# Fitting a nanobody to a bacterial thioredoxin domain

A protein surface that mixes oily side chains, charges and exposed backbone poses an awkward chemical problem. Covering the oily parts is favorable, but every polar group that loses its water along the way needs a new partner. The target here, a bacterial thioredoxin domain-containing protein, offers such a surface, and the binder is a nanobody with three binding loops, CDR1, CDR2 and CDR3. All structures and binding outcomes below are computer predictions, not measurements.

Target sequence: MLIQKNLKCLFILLGLLLTAGCAKKAPLAPGDLAPDFRLNTIDNKRFYLNEHAGKVVMLNFWAPWCSVCKTEMVHLEKIYTKYKNNGFVLAGINTEEQDVDGAKVIAQEYRLTYPVLTDSKTRTVKLYGVEVLPHTVLIDRKQKVRFIHSGFKESDIRIITEEIELLLKEEK

Starting nanobody: QVQLVESGGGLVQAEGSLRLSCLVSGDIFGGYSMGWYRQAPGKQREFVARINFYGSITYADSVRGRFTISKDNSKKTLYLQMGSLQPEDTAVYYCRLKGSDTYWGQGTQVTVSS

Residues are numbered sequentially along each chain, without an antibody numbering scheme. Each mutant is made from, and compared with, the best design so far, called the reference.

## CDR2 and the loop around target Glu131

F53H, in CDR2, is expected to reduce affinity sharply. The binder's Phe53 rests against target Trp65, Thr95, Val125 and the stretch from Val130 to Leu133, and its backbone hydrogen-bonds to that of Glu131. With histidine there is no reliable bound structure to inspect. A smaller, more polar ring probably suits this largely hydrophobic patch poorly.

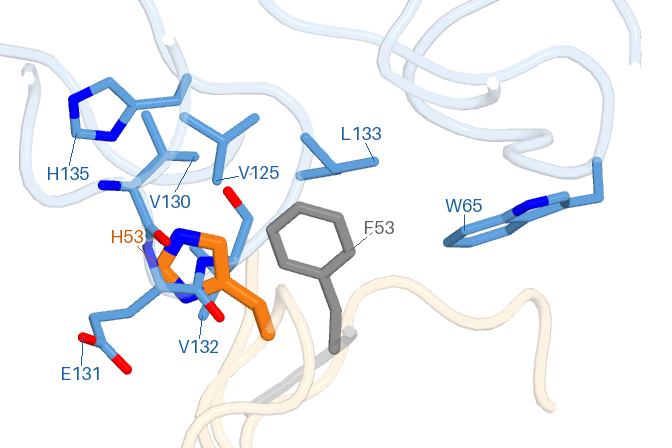
F53H laid onto the earlier design's pose, with the old side chain gray, the new one orange and target residues, including Trp65, Val125 and Leu133, blue. Each close-up shows one of several predicted models, with close polar atoms joined by dashes; the text counts only contacts that most of the models share.

The double mutant N52A/F53Y is expected to enhance affinity. Binder Tyr53 keeps most of phenylalanine's contacts and hydrogen-bonds to target Thr95. Binder Ala52 gives up asparagine's hydrogen bond to target Glu131, which now forms a salt bridge with binder Arg50. Shortening residue 52 may let those charges meet, though neither mutation can be credited separately. Both enter the reference.

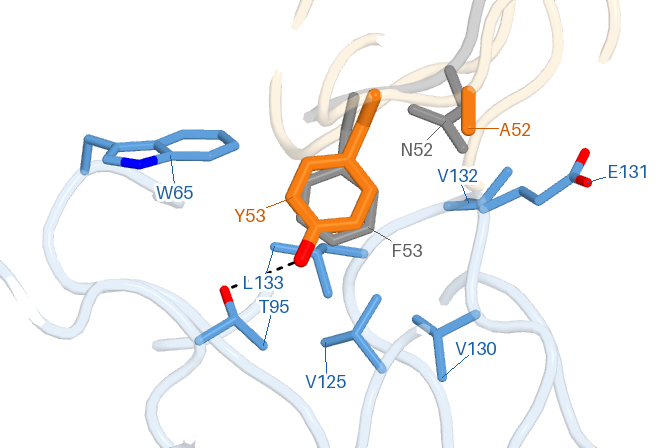
N52A/F53Y with target Trp65, Thr95, Val125 and Val130 through Leu133.

## CDR1 and CDR3 along the target's surface

With G31F, in CDR1, a large reduction in affinity is expected. Binder Gly31 makes a backbone-to-backbone hydrogen bond with target Leu133, which brings the two chains close. The mutant cannot be placed on the target with confidence, perhaps because a ring is hard to accommodate where glycine has only a hydrogen.

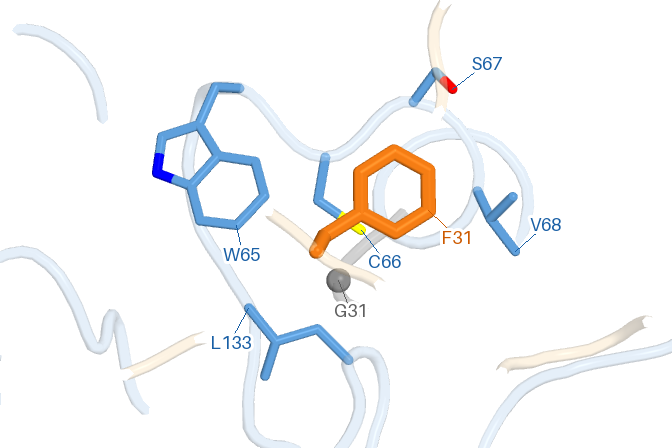
G31F beside target Trp65 through Val68 and Leu133.

S100I, in CDR3, is expected to reduce affinity greatly. Binder Ser100 lies against target Gly151 and Phe152 and hydrogen-bonds to the backbone of Phe152. The mutant's binding position is uncertain, but isoleucine's side chain cannot make that bond, and its branched bulk may add to the difficulty.

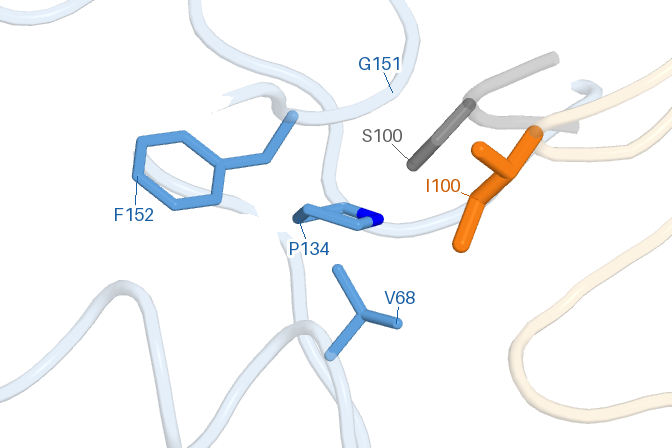
S100I near target Val68, Pro134, Gly151 and Phe152.

The CDR1 mutation S33R is expected to reduce affinity. Binder Ser33 only grazes target Glu131 and Val132, whereas arginine reaches Glu131 and forms a salt bridge. Meanwhile, binder Arg50 stops packing against that glutamate, and binder Tyr54 loses contact with target Lys126. A second arginine may simply crowd a charge that already has a partner.

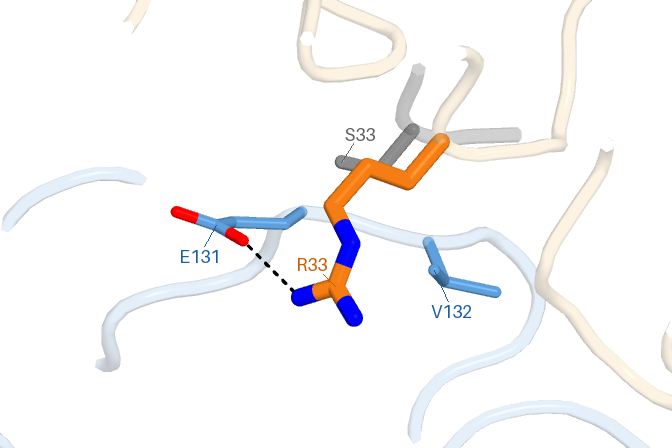
S33R with target Glu131 and Val132.

For G31L, the expectation is much reduced affinity. Leucine is more flexible than phenylalanine, yet it also yields no dependable model of the complex. This suggests that the difficulty beside target Leu133, where the binder's glycine makes its backbone bond, extends beyond aromatic rings.

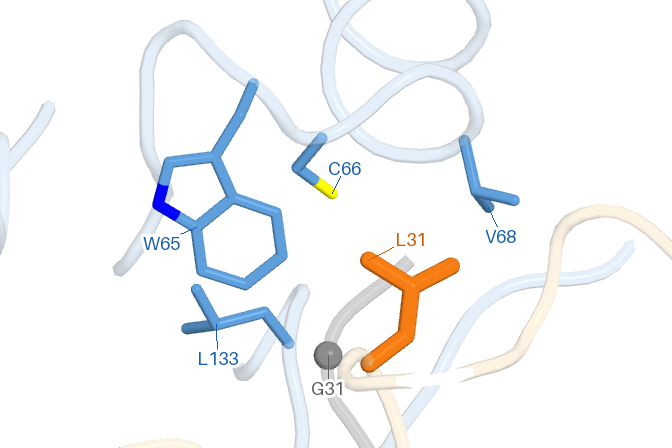
G31L among target Trp65, Cys66, Val68 and Leu133.

F29D, also in CDR1, is expected to enhance affinity greatly. Binder Phe29 hardly engages target Ser67 and Val68, while aspartate sits against both and hydrogen-bonds to their backbone. These residues lie at the start of a helix, where free NH groups and a partial positive charge typically welcome a carboxylate, a likely reason for the gain. In CDR3, binder Lys98 also acquires a hydrogen bond to the backbone of target Ser150. The reference now carries F29D/N52A/F53Y.

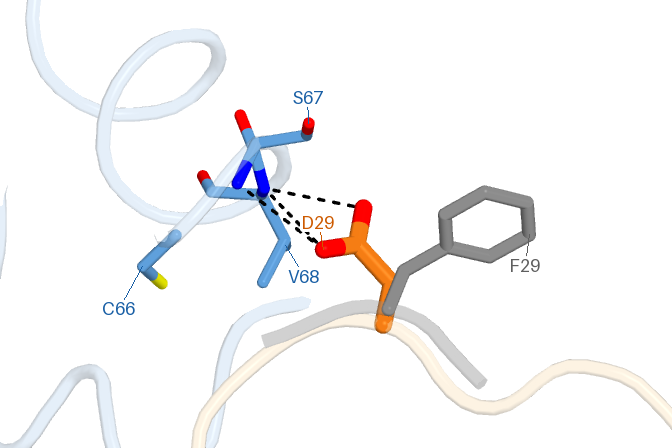
F29D next to target Cys66, Ser67 and Val68.

## Binder position 99 in CDR3

G99Y is expected to reduce affinity substantially. Binder Gly99 has only faint contact with target Val132, Ser150 and Gly151, and tyrosine adds real packing against target Val132, Pro134 and Gly151. However, binder Asp29 loses both hydrogen bonds to the target's helix backbone. Filling space under one loop appears to unseat another.

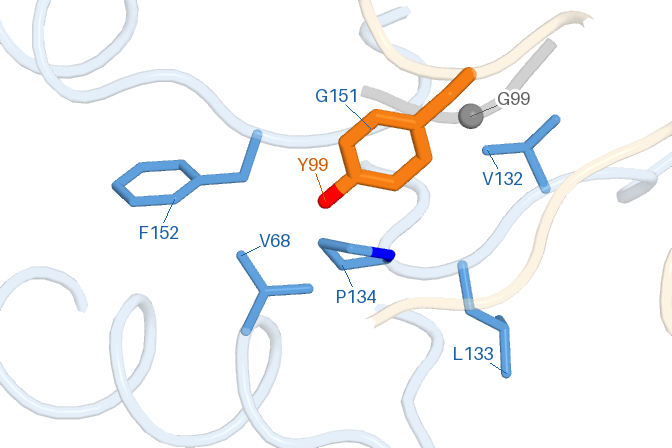
G99Y with target residues including Val68, Val132, Pro134 and Gly151.

Leucine at the same position, G99L, is expected to bring a steep reduction in affinity. It does little more than brush the target, while two hydrogen bonds disappear: binder Lys98 to target Ser150, and binder Ser100 to target Phe152. A new contact between Ser100 and target Lys153 seems to be poor compensation.

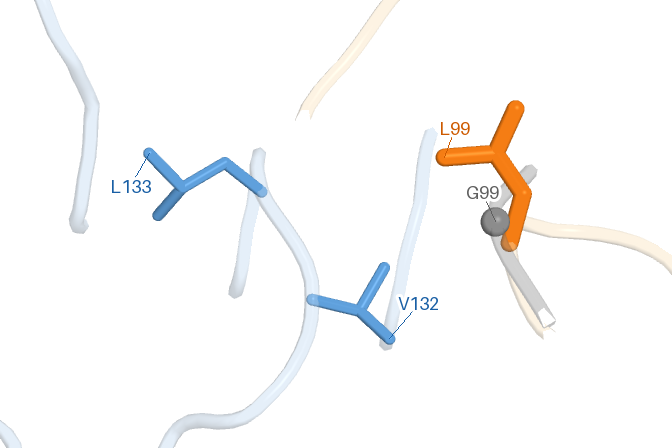
G99L beside target Val132 and Leu133.

The pair S33V/G99N is expected to reduce affinity by a wide margin. Both new residues remain as loosely engaged as the old ones. Binder Ser100 again gains contact with target Lys153, and binder Lys98 again loses its bond to target Ser150. The resemblance to G99L hints at position 99, but the valine may contribute too.

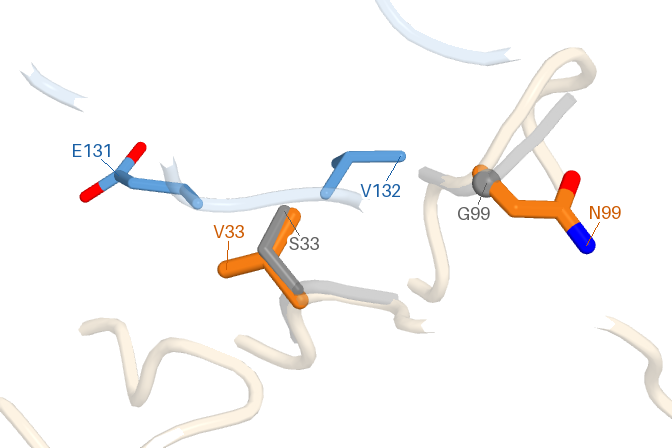
S33V/G99N near target Glu131 and Val132.

With G99H, affinity is expected to fall sharply. Histidine reaches target Val68, and binder Asp29 loses its bond to that residue's backbone, although it gains one to target Ser67. Binder Ser100 also loses its packing against target Gly151. Every mutant that replaces Gly99 thus sacrifices a hydrogen bond to the target's backbone elsewhere, suggesting that glycine's size or flexibility lets the surrounding loops settle.

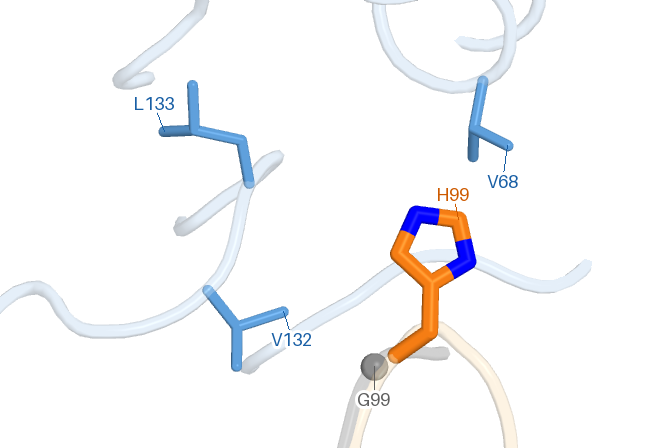
G99H with target Val68, Val132 and Leu133.

## Side chains across the three loops

A52R, in CDR2, is expected to reduce affinity strongly. Like alanine, the arginine touches target Glu131, but it forms no salt bridge. Binder Tyr53 loses its backbone bond with Glu131 and its contact with target Val130, and binder Lys98 releases target Ser150. Binder Tyr54 does gain a bond to the backbone of Val130, but the long side chain apparently disturbs more than it adds.

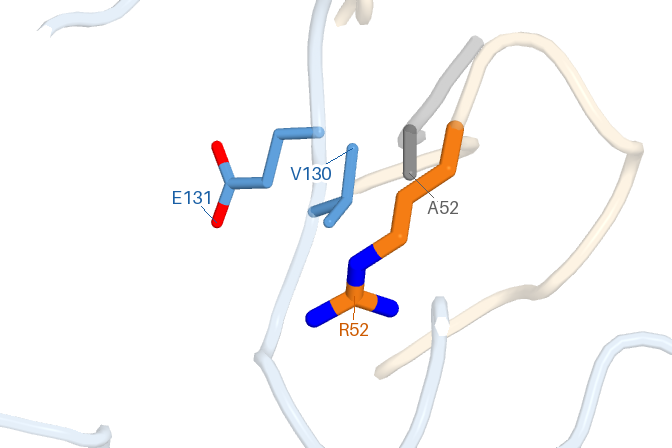
A52R beside target Val130 and Glu131.

For S100A, a large loss of affinity is expected. Alanine preserves the packing against target Gly151 and Phe152 but lacks the hydroxyl that bonds to the Phe152 backbone. The bond from binder Lys98 to target Ser150 goes as well. Since both a smaller and a larger nonpolar residue fare badly here, the hydroxyl is probably what matters.

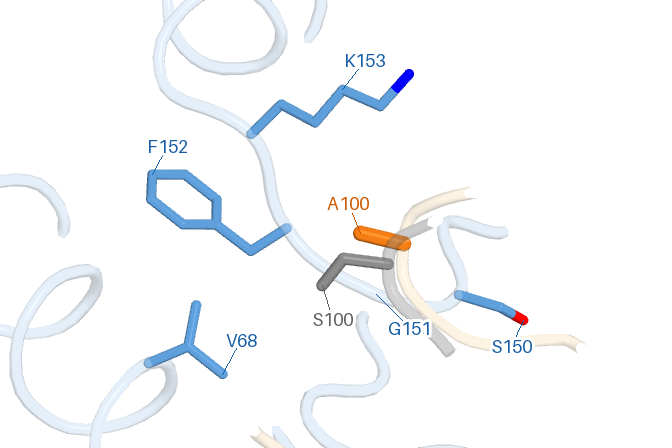
S100A with target Val68 and Ser150 through Lys153.

Back in CDR1, G31Y is expected to reduce affinity. Tyrosine keeps the backbone bond to target Leu133 and adds packing against target Ala63, Trp65, Cys66 and Leu133. Yet binder Asp29 loses its bonds to the backbone of target Ser67 and Val68. Even when a large side chain finds room here, it seems to displace its neighbor. The contacts do not explain why tyrosine is less damaging than phenylalanine.

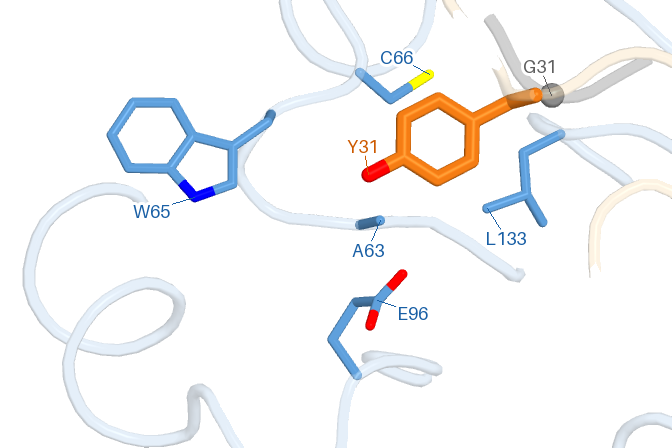
G31Y among target Ala63, Trp65, Cys66, Glu96 and Leu133.

R50Y, in CDR2, is expected to leave affinity greatly reduced. Tyrosine replaces the salt bridge to target Glu131 with a hydrogen bond and also touches target Met1, while binder Lys98 loses its bond to target Ser150. A neutral hydroxyl is likely a poorer partner for this glutamate than a positive charge.

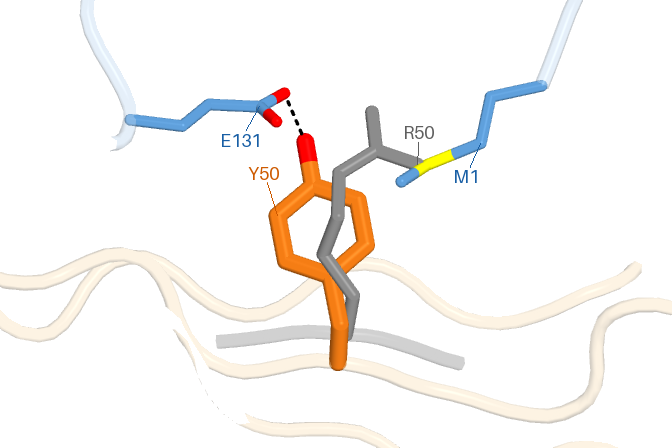
R50Y with target Met1 and Glu131.

Together, the CDR1 mutations D29Y/G31Q are expected to reduce affinity severely. They remove the carboxylate that meets target Ser67 and Val68 and add a side chain opposite target Leu133. No trustworthy bound arrangement emerges, and either change, or both, could be responsible.

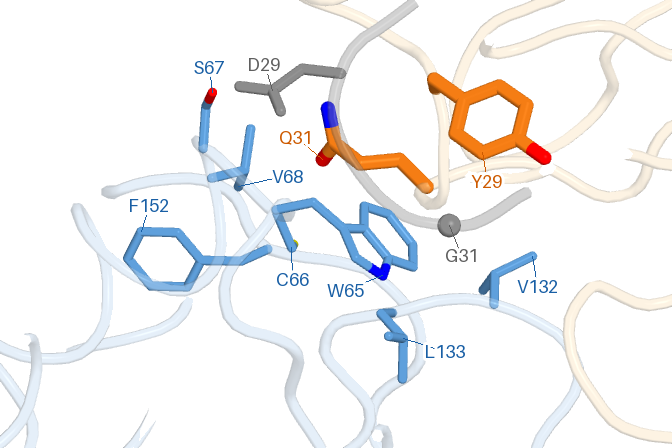
D29Y/G31Q near target residues including Trp65, Ser67, Val68 and Leu133.

S33F/D101S alters CDR1 and CDR3 at once and is expected to reduce affinity sharply. It puts a ring where serine skims target Glu131 and Val132, and removes the charge behind binder Asp101's salt bridge to target Lys153. Crowding and the lost ion pair are both plausible causes, but the modelled complex is too uncertain to distinguish them.

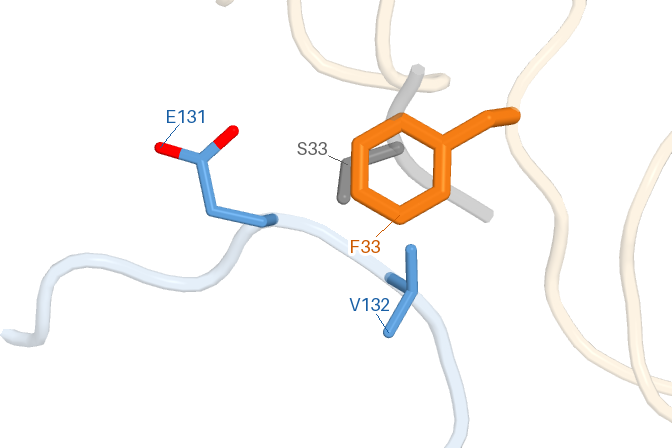
S33F beside target Glu131 and Val132.

Y54Q, in CDR2, is expected to enhance affinity. Binder Tyr54 lies against target Thr122, Val125 and Lys126. Of these, glutamine keeps only Val125, but it adds a hydrogen bond to the backbone of target Val130. Tyrosine makes such a bond in the A52R and G31Y mutants, alongside losses elsewhere, so the flexible amide may reach it with less disruption. This mutant becomes the reference.

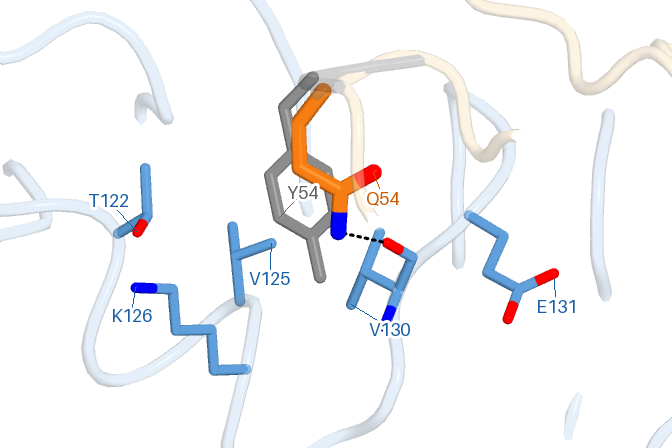
Y54Q with target Thr122, Val125, Lys126, Val130 and Glu131.

## The whole interface

The best design is F29D/N52A/F53Y/Y54Q. Its interface is modelled with confidence, and its predicted affinity is much greater than that of the starting nanobody.

Final sequence: QVQLVESGGGLVQAEGSLRLSCLVSGDIDGGYSMGWYRQAPGKQREFVARIAYQGSITYADSVRGRFTISKDNSKKTLYLQMGSLQPEDTAVYYCRLKGSDTYWGQGTQVTVSS

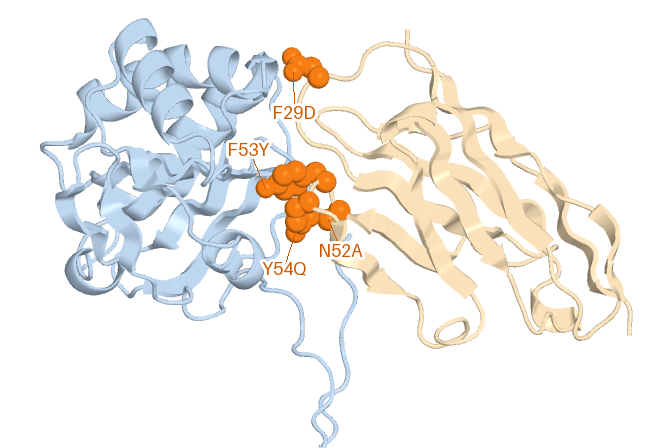
The final complex, with the target pale blue, the binder pale orange and the side chains that differ from the start shown as orange spheres.

The predictions favor a binder that supplies partners for the target's exposed backbone. Binder Asp29 offers a carboxylate to the helix at target Ser67 and Val68, and binder Ser100 offers a small hydroxyl to target Phe152. The binder's Gln54 and Lys98 bond to target Val130 and Ser150, respectively.

They also favor a six-membered aromatic ring at binder position 53, covering target Trp65 and Val130 through Leu133, with a small neighbor at 52. Two salt bridges complete the arrangement, from binder Arg50 to target Glu131 and from binder Asp101 to target Lys153, although the second is never tested alone. The binder's framework Arg64 lies near target Lys24, a possible repulsion that remains unexplored.

The changes to avoid, on these predictions, are histidine at binder position 53, extra arginines at 33 or 52, loss of the charge at 50 or the hydroxyl at 100, and bulky replacements for the glycines at 31 and 99. On this surface, added packing is not expected to repay the loss of well-placed hydrogen bonds to the target's backbone.